# Swaps in a nanobody designed against ResA

The target was ResA, a bacterial thiol-disulfide oxidoreductase. Its binding site combined a short helical stretch with several surrounding loops, and the binder was a nanobody of 113 residues.

Target sequence: MKHLLTLLMGALMLIGTAASPPAGYEVGDYVSDFTLRNVDGKDVSLSSYAKAKGAIVIFTCNTCPYSKLYEDRIIALHKQFEAKGYPVIAINPNDPGQQAGDSFEEMQKRAKDKGFTFPYLQDASGSVARAFGASRTPHVFILNKEAKGYKVEYIGAIDNNHKDAAAADQKYVEEAISQLMSGKKPKATTTKAIGCTIKWKEA

Starting nanobody: QVQLQESGGGLVQAGGSLRLSCAASGNIFKDDMMGWYRQAPGKEREFVAAIDPDGDAYYADSVKGRFTISRDNAKNTVYLQMNSLKPEDTAVYYCASLNEDYWGQGTQVTVSS

Here is the predicted structure of the unmutated complex.
């Protein structure tokens, strides 16, 4: 069985097949529940939000400049949409063994210093991020709750200008949630996330 | 193919200065945020500094005021000017493209007391 893979120089030419990550969720998929440790030391699950209309799941981290540029907008999204049934759930997928600034203790400090009012969960193994198909920070997955479970309705960026919130004239997440709240599908269901690549725990 | 190649590391006395360079090949330099990470022996890798295509710089708290990142887009090169060096700055310094996952081989910086 393993001899077939080791016999061929052509096995080295099977470029891309073994290196491709598993596909994550696509728009229209129902997500599996997850349970991760929040910065307050308590576990939080997606199923803990059974009374919400959906969720704004955001993969983000402490150390990435793109994530830092978006932090105030993430805080604002939570303030704007939590009471309307779409709370933010922030997840740090970076391996703390690779990134000292993404340790649980540093996440607690960042959340306190910035005043995060949403859960900030540690996905130290990267397993939740891999299941979602997240590739960078920040990376947004808007979920809408249905009888069958939580359905992915949007994947992408927060808006079209990471450097300047006032100059962002396409507010992708706000627009998608507004359309979902009207009983409609988002017009834009995917956008290109811009951010740092996730620092994965080695496979 | 993208390659990142660091240079300028070496041995320096505490309080001294070094300038690191990172030459990028390929087309990513003009559109990506470029940065420096470092890893001391037995420690986790940590973020040091980054600079976006427009020249806006971002620093870890431990290096603010001592290190300056800059870029020369015409030469596809990022620089890290390291002043007021301390023994705790001793590490292998890696250049990286932050939006893409390209890394250099690293250059050793050793700060003696």
């Amino acid at each position: 069985m393993k001899h077939l893979l080791t016999l061929l120089m052509g096995a080295l030419m099977l470029i891309g097949t073994a290196a491709s990550p598993p596909a994550g969720y696509e728009v229209g998929d129902y997500v599996s529940d997850f349970t991760l440790r929040n910065v307050d030391g308590k576990d939080v699950s997606l199923s803990s939000y059974a009374k919400a209309k959906g969720a704004i799941v955001i993969f983000t981290c402490n150390t990435c400049p793109y994530s830092k540029l978006y932090e105030d907008r993430i805080i604002a999204l939570h303030k704007q949409f939590e009471a309307k049934g779409y709370p933010v759930i922030a997840i740090n997928p970076n391996d703390p063994g690779q990134q000292a600034g993404d340790s649980f203790e540093e996440m607690q400090k960042r959340a306190k210093d910035k005043g995060f009012t949403f859960p900030y969960l540690q996905d130290a193994s990267g397993s939740v991020a891999r299941a979602f198909g997240a590739s960078r920070t920040p990376h947004v997955f808007i979920l809408n709750k249905e009888a069958k479970g939580y359905k992915v309705e949007y994947i992408g960026a927060i808006d079209n200008n990471h450097k300047d919130a006032a100059a962002a004239d396409q507010k992708y997440v706000e627009e998608a949630i507004s359309q979902l709240m009207s009983g409609k599908k988002p017009k834009a269901t995917t956008t290109k996330a811009i951010g740092c690549t996730i620092k994965w725990k080695e496979a | 193919q993208v390659q990142l190649q660091e240079s300028g590391g070496g041995l320096v006395q505490a309080g001294g200065s070094l300038r690191l360079s990172c030459a990028a090949s390929g087309n990513i330099f003009k559109d990506d945020m470029m940065g420096w990470y470092r890893q001391a022996p037995g420690k986790e890798r940590e973020f040091v500094a980054a600079i976006d295509p427009d020249g806006d710089a971002y620093y870890a708290d431990s290096v603010k005021g001592r290190f300056t990142i800059s870029r020369d887009n015409a030469k596809n090169t990022v620089y890290l000017q390291m002043n007021s060096l301390k023994p705790e700055d001793t590490a292998v310094y890696y250049c990286a493209s932050l939006n893409e996952d390209y890394w250099g081989q690293g250059t050793q910086v050793t700060v003696s007391s």

All structures and outcomes described here came from computation, and none was checked by experiment. Residues are numbered sequentially along each chain, not by an antibody scheme.

In the starting model, binder M33, F47, Y58 and L98 gathered around target P65, and CDR2 faced target K163. CDR3 ran along the target loop containing G195 to T197, while framework E44 and R45 met the loop from G97 to A100. Each variant carried one swap and was compared with the reference, the best design up to that point.

## D56Q

Replacing the CDR2 aspartate at 56 with glutamine was expected to hurt. D56 had formed a salt bridge with target K163, whereas Q56 found no stable partner. Binder D52 lost its bridge to the same lysine, so removing one charge appeared to unsettle its neighbour too.

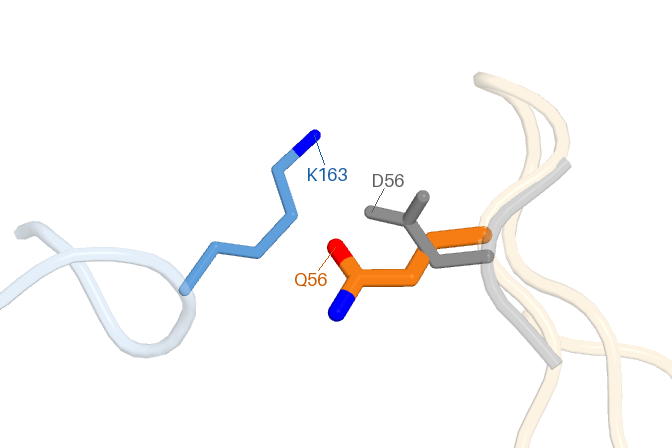
D56Q is shown beside target K163, with the old side chain in gray, the new one in orange and target residues in blue. Throughout, dashed lines are the polar contacts of just the one model drawn; some don't hold up in repeat predictions, and the text doesn't count them.

## N99Y

The CDR3 swap N99Y was also expected to hurt. N99 had hydrogen bonded through its backbone to target R136, and had also bonded to the backbone of target G195. Tyrosine kept the R136 bond, lay against target R136 and I194, and hydrogen bonded to target K192. However, the G195 bond disappeared, as did the backbone pairing of binder L98 with target T197. The ring may have gained its contacts at the cost of the adjacent backbone's fit.

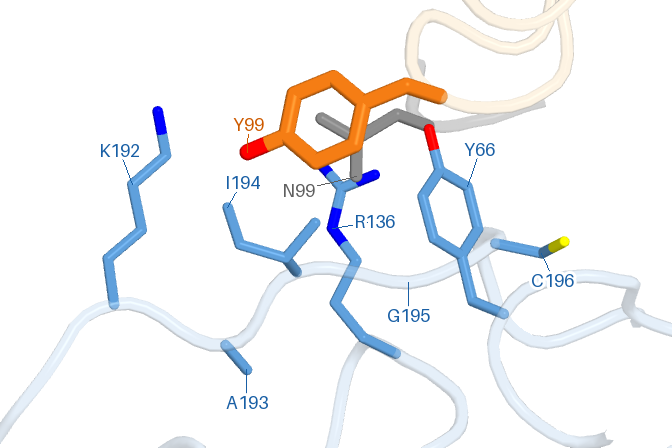
N99Y is shown with target residues including R136, K192, I194 and G195.

## N99A

Alanine at the same position was expected to hurt as well. It preserved the backbone bond to target R136 but not the bond to G195. Binder D32 and the backbone of M33 gained hydrogen bonds to target Y66, apparently too little to make up for a side chain that offered the target almost nothing.

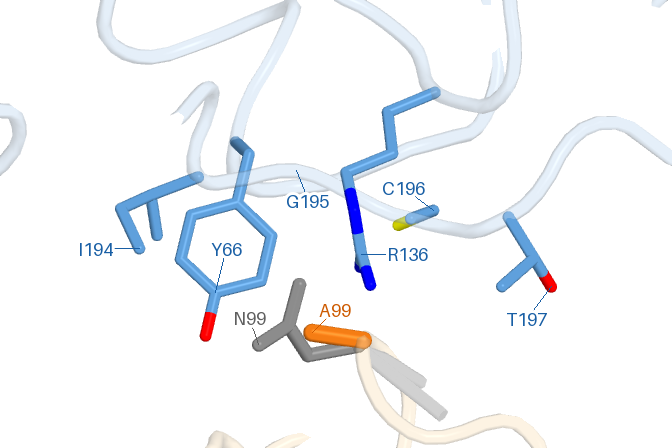
N99A is shown with target residues including Y66, R136 and G195.

## D54N

D54N, in CDR2, was expected to hurt badly. The aspartate had formed a salt bridge with target K163, and with asparagine the complex could no longer be modelled reliably. The two side chains are close in size and shape, which points to the negative charge as the feature that mattered.

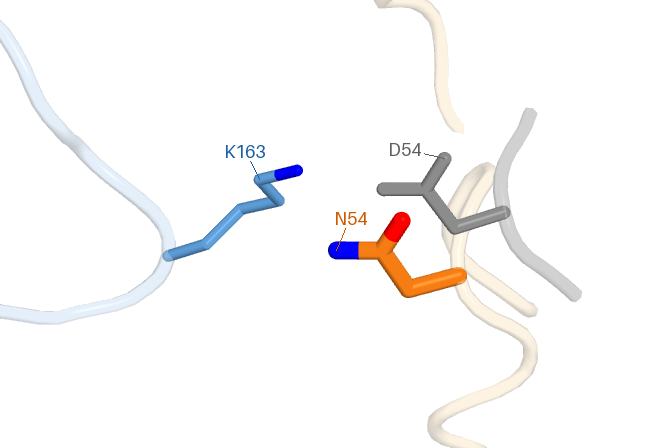
D54N is shown beside target K163.

## L98D

An aspartate in place of L98 in CDR3 was expected to hurt severely. Leucine had rested against target P65 and C196 while its backbone paired with target T197. The variant had no dependable binding geometry, plausibly because a carboxylate is costly to strip of water and bury against nonpolar groups.

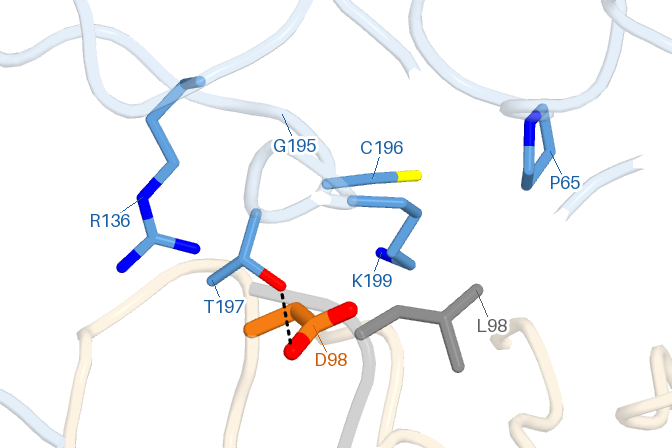
L98D is shown with target residues including P65, C196 and T197.

## L98I

The conservative swap L98I was expected to hurt greatly. Its placement on the target was uncertain, so leucine's contacts with target P65 and C196 could not be assumed to survive. Isoleucine is equally large and similarly hydrophobic but branches next to the backbone, suggesting that shape mattered here.

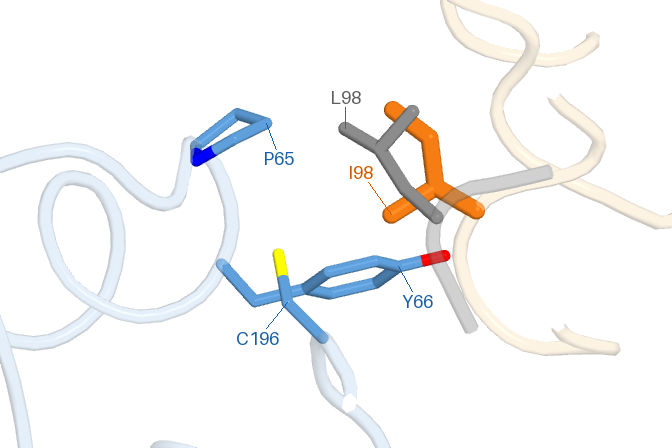
L98I is shown with target P65, Y66 and C196.

## L98W

Tryptophan at 98 was likewise expected to hurt a great deal. No convincing complex emerged. The broad, rigid indole was probably too large for the space leucine had filled against target P65 and C196.

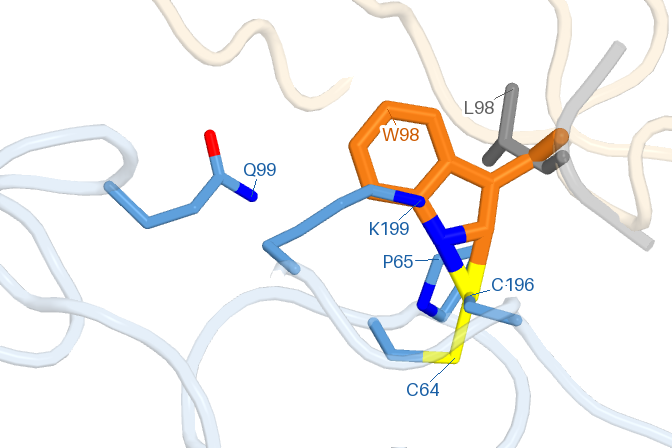
L98W is shown with target residues including C64, P65 and C196.

## D56Y

Back in CDR2, D56Y was expected to hurt badly. It removed the carboxylate that had paired with target K163, and the nanobody's position became unreliable. Glutamine had removed that charge with a smaller penalty, so the bulk of the ring may have added to the damage.

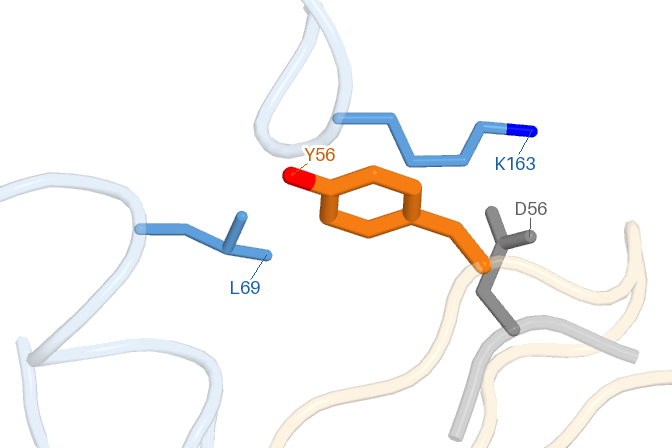
D56Y is shown with target L69 and K163.

## D101T

Changing D101 in CDR3 to threonine was expected to hurt severely. The aspartate had leaned on target T197, and the variant could not be placed with any certainty. That modest contact did not explain so large an effect, although a side chain branched near the backbone might have strained the loop.

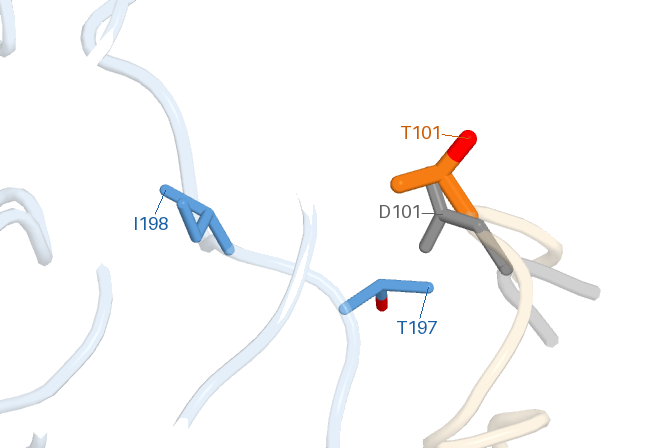
D101T is shown with target T197 and I198.

## D56E

D56E kept the negative charge and was expected to hurt. Where aspartate had formed a salt bridge with target K163, the longer glutamate only grazed it. Together with the glutamine and tyrosine variants, this suggested that position 56 needed both a charge and a short reach.

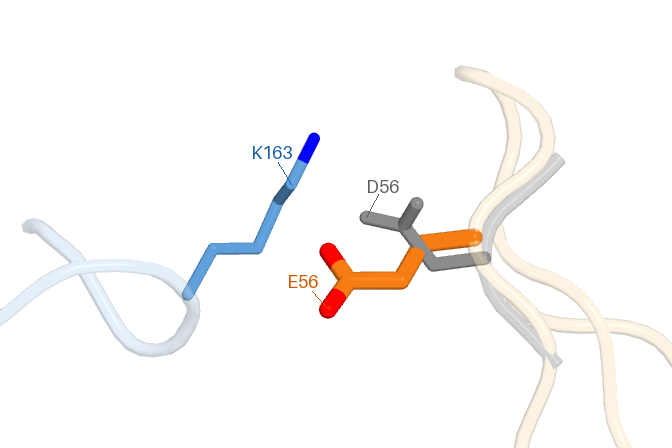
D56E is shown beside target K163.

## Y58K

Lysine in place of Y58 in CDR2 was expected to hurt greatly. The tyrosine had covered target P65 and L69 on the helix, and the variant yielded no trustworthy arrangement. A flexible, charged chain was probably a poor substitute for a flat ring on this nonpolar patch.

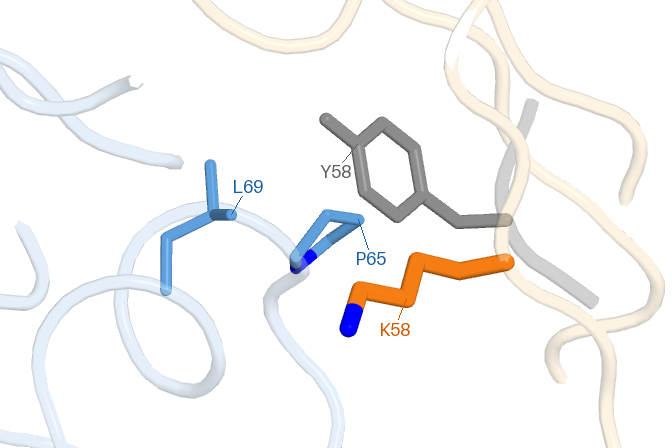
Y58K is shown with target P65 and L69.

## L98M

With methionine at 98, the swap was expected to hurt badly. The model did not settle on a credible binding mode. Methionine is hydrophobic, but its flexible, unbranched chain may not have reproduced leucine's fit against target P65 and C196.

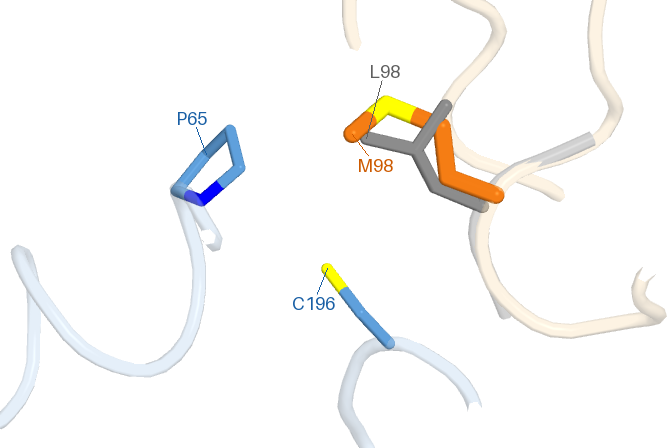
The L98M variant is laid onto the earlier design's pose, with target P65 and C196.

## L98E

L98E, too, was expected to hurt severely. Like aspartate, glutamate put a charge where leucine had met target P65 and C196, and it left the complex poorly defined. Lengthening the acidic side chain brought no rescue.

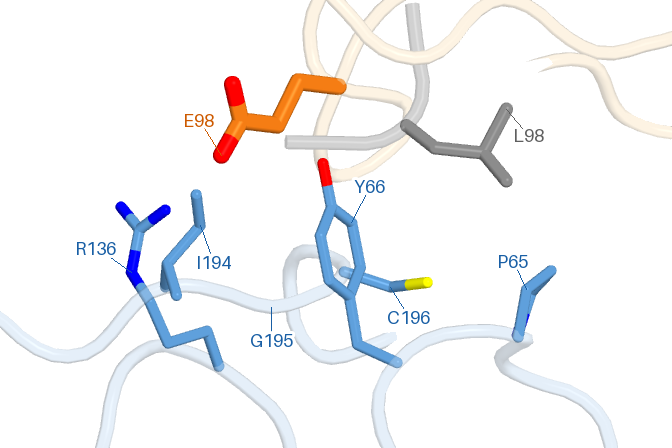
The L98E variant is laid onto the earlier design's pose, with target residues including P65 and C196.

## N99R

Arginine at 99 was expected to help greatly, and this variant became the reference. R99 kept the backbone bond to target R136, gave up asparagine's bond to G195, and lay against target Y66 and I194. Since the G195 bond was absent from all the swaps at this position, its loss alone could not explain the earlier setbacks.

The long side chain may have succeeded by spanning the helix and the loop while preserving the pairing of binder L98 with target T197, which tyrosine had disrupted. Its positive charge sat close to target R136 and K192, which would normally be unfavorable, so the gain more likely came from packing.

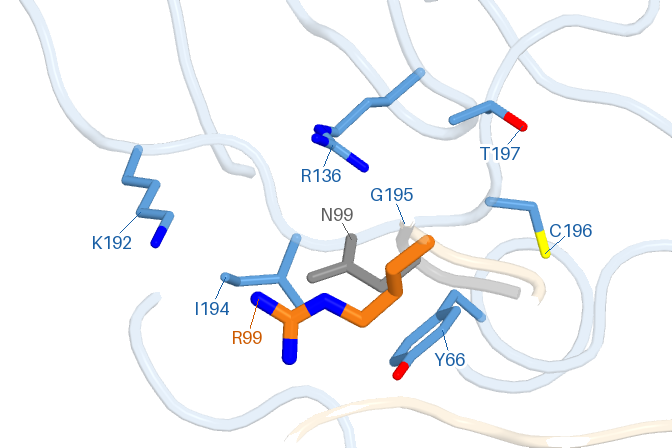
N99R is shown with target residues including Y66, R136, K192 and I194.

## Y58N

On the new reference carrying R99, Y58N was expected to hurt badly. Without the ring that had covered target P65 and L69, the binding geometry became uncertain. Asparagine is small and polar, and its result agreed with that of lysine in suggesting a need for a broad packing surface.

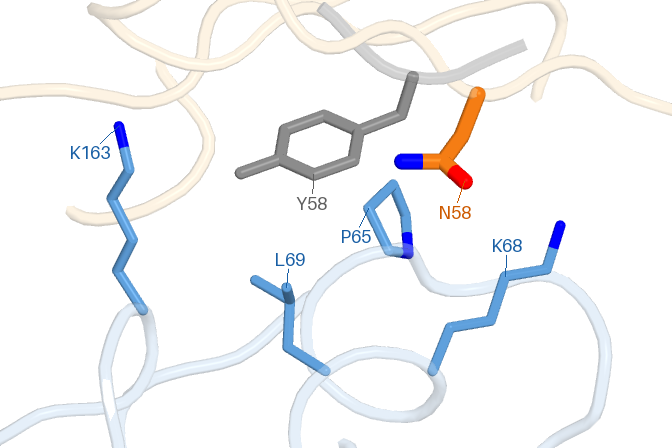
Y58N is shown with target residues including P65 and L69.

## D101G

Glycine at 101 was expected to help, and the swap was carried forward alongside N99R. In the reference, D101 had both touched and hydrogen bonded to target T197, whereas G101 hardly reached it. Elsewhere, binder R45 traded a hydrogen bond with target Q98 for one with target Q99.

These contacts did not clearly account for the gain. Glycine's backbone freedom may have let CDR3 relax, which would fit the poor result with the more restrictive threonine, though that swap was made before R99 was present.

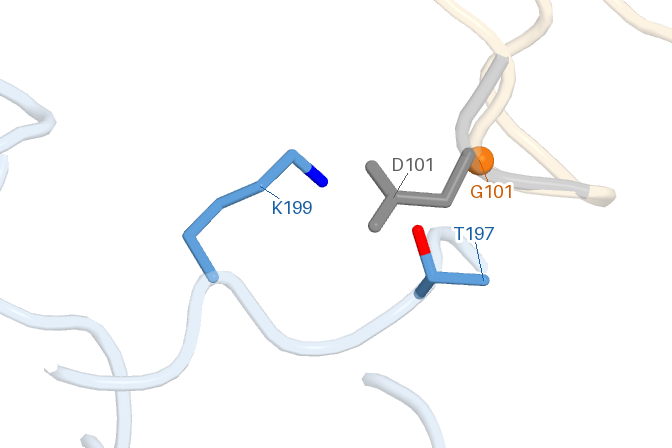
D101G is shown with target T197 and K199.

## L98Y

Added to the reference with R99 and G101, L98Y was expected to hurt severely, so leucine stayed. No reliable complex was obtained. As with tryptophan, an aromatic ring probably could not fit where leucine had nestled against target P65 and C196.

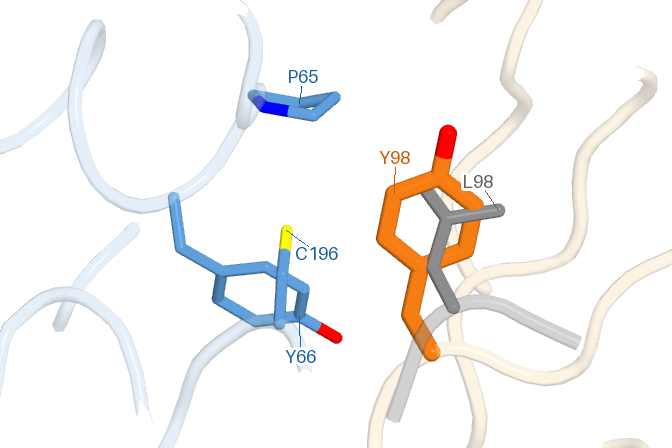
L98Y is shown with target P65, Y66 and C196.

## The resulting design

The best design combined N99R and D101G. It was predicted to be far better than the starting nanobody, and its interface was modelled with confidence.

Final nanobody: QVQLQESGGGLVQAGGSLRLSCAASGNIFKDDMMGWYRQAPGKEREFVAAIDPDGDAYYADSVKGRFTISRDNAKNTVYLQMNSLKPEDTAVYYCASLREGYWGQGTQVTVSS

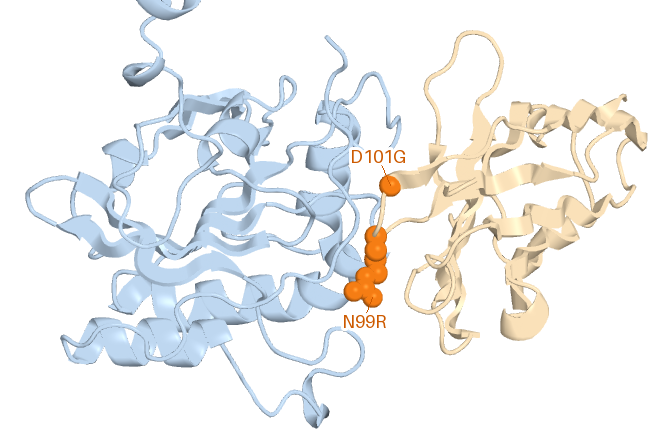
The final complex is shown with the target in pale blue, the binder in pale orange and the side chains that differ from the start as orange spheres.

## What ResA wants from a binder

The predictions favored close nonpolar packing around target P65. Binder L98 met P65 and C196 while pairing its backbone with T197, and acidic, aromatic and even similar aliphatic replacements all fared far worse. Binder Y58 covered target P65 and L69, where lysine and asparagine were poor substitutes.

At target K163, the models favored the short acidic side chains of binder D52, D54 and D56. Removing the charge at 54 or 56, or lengthening the side chain at 56, was disfavored. In CDR3, they preferred arginine at 99, reaching target Y66 and I194 despite nearby positive charges, over asparagine, tyrosine or alanine. At 101 they favored glycine and disfavored threonine.

Binder M33, E44, R45, F47 and W103 also contacted the target, but like D52 they were never swapped, so their preferences remained unknown. Overall, the predictions favored keeping the leucine, the tyrosine and the aspartate cluster intact, and seeking gains at CDR3 positions 99 and 101.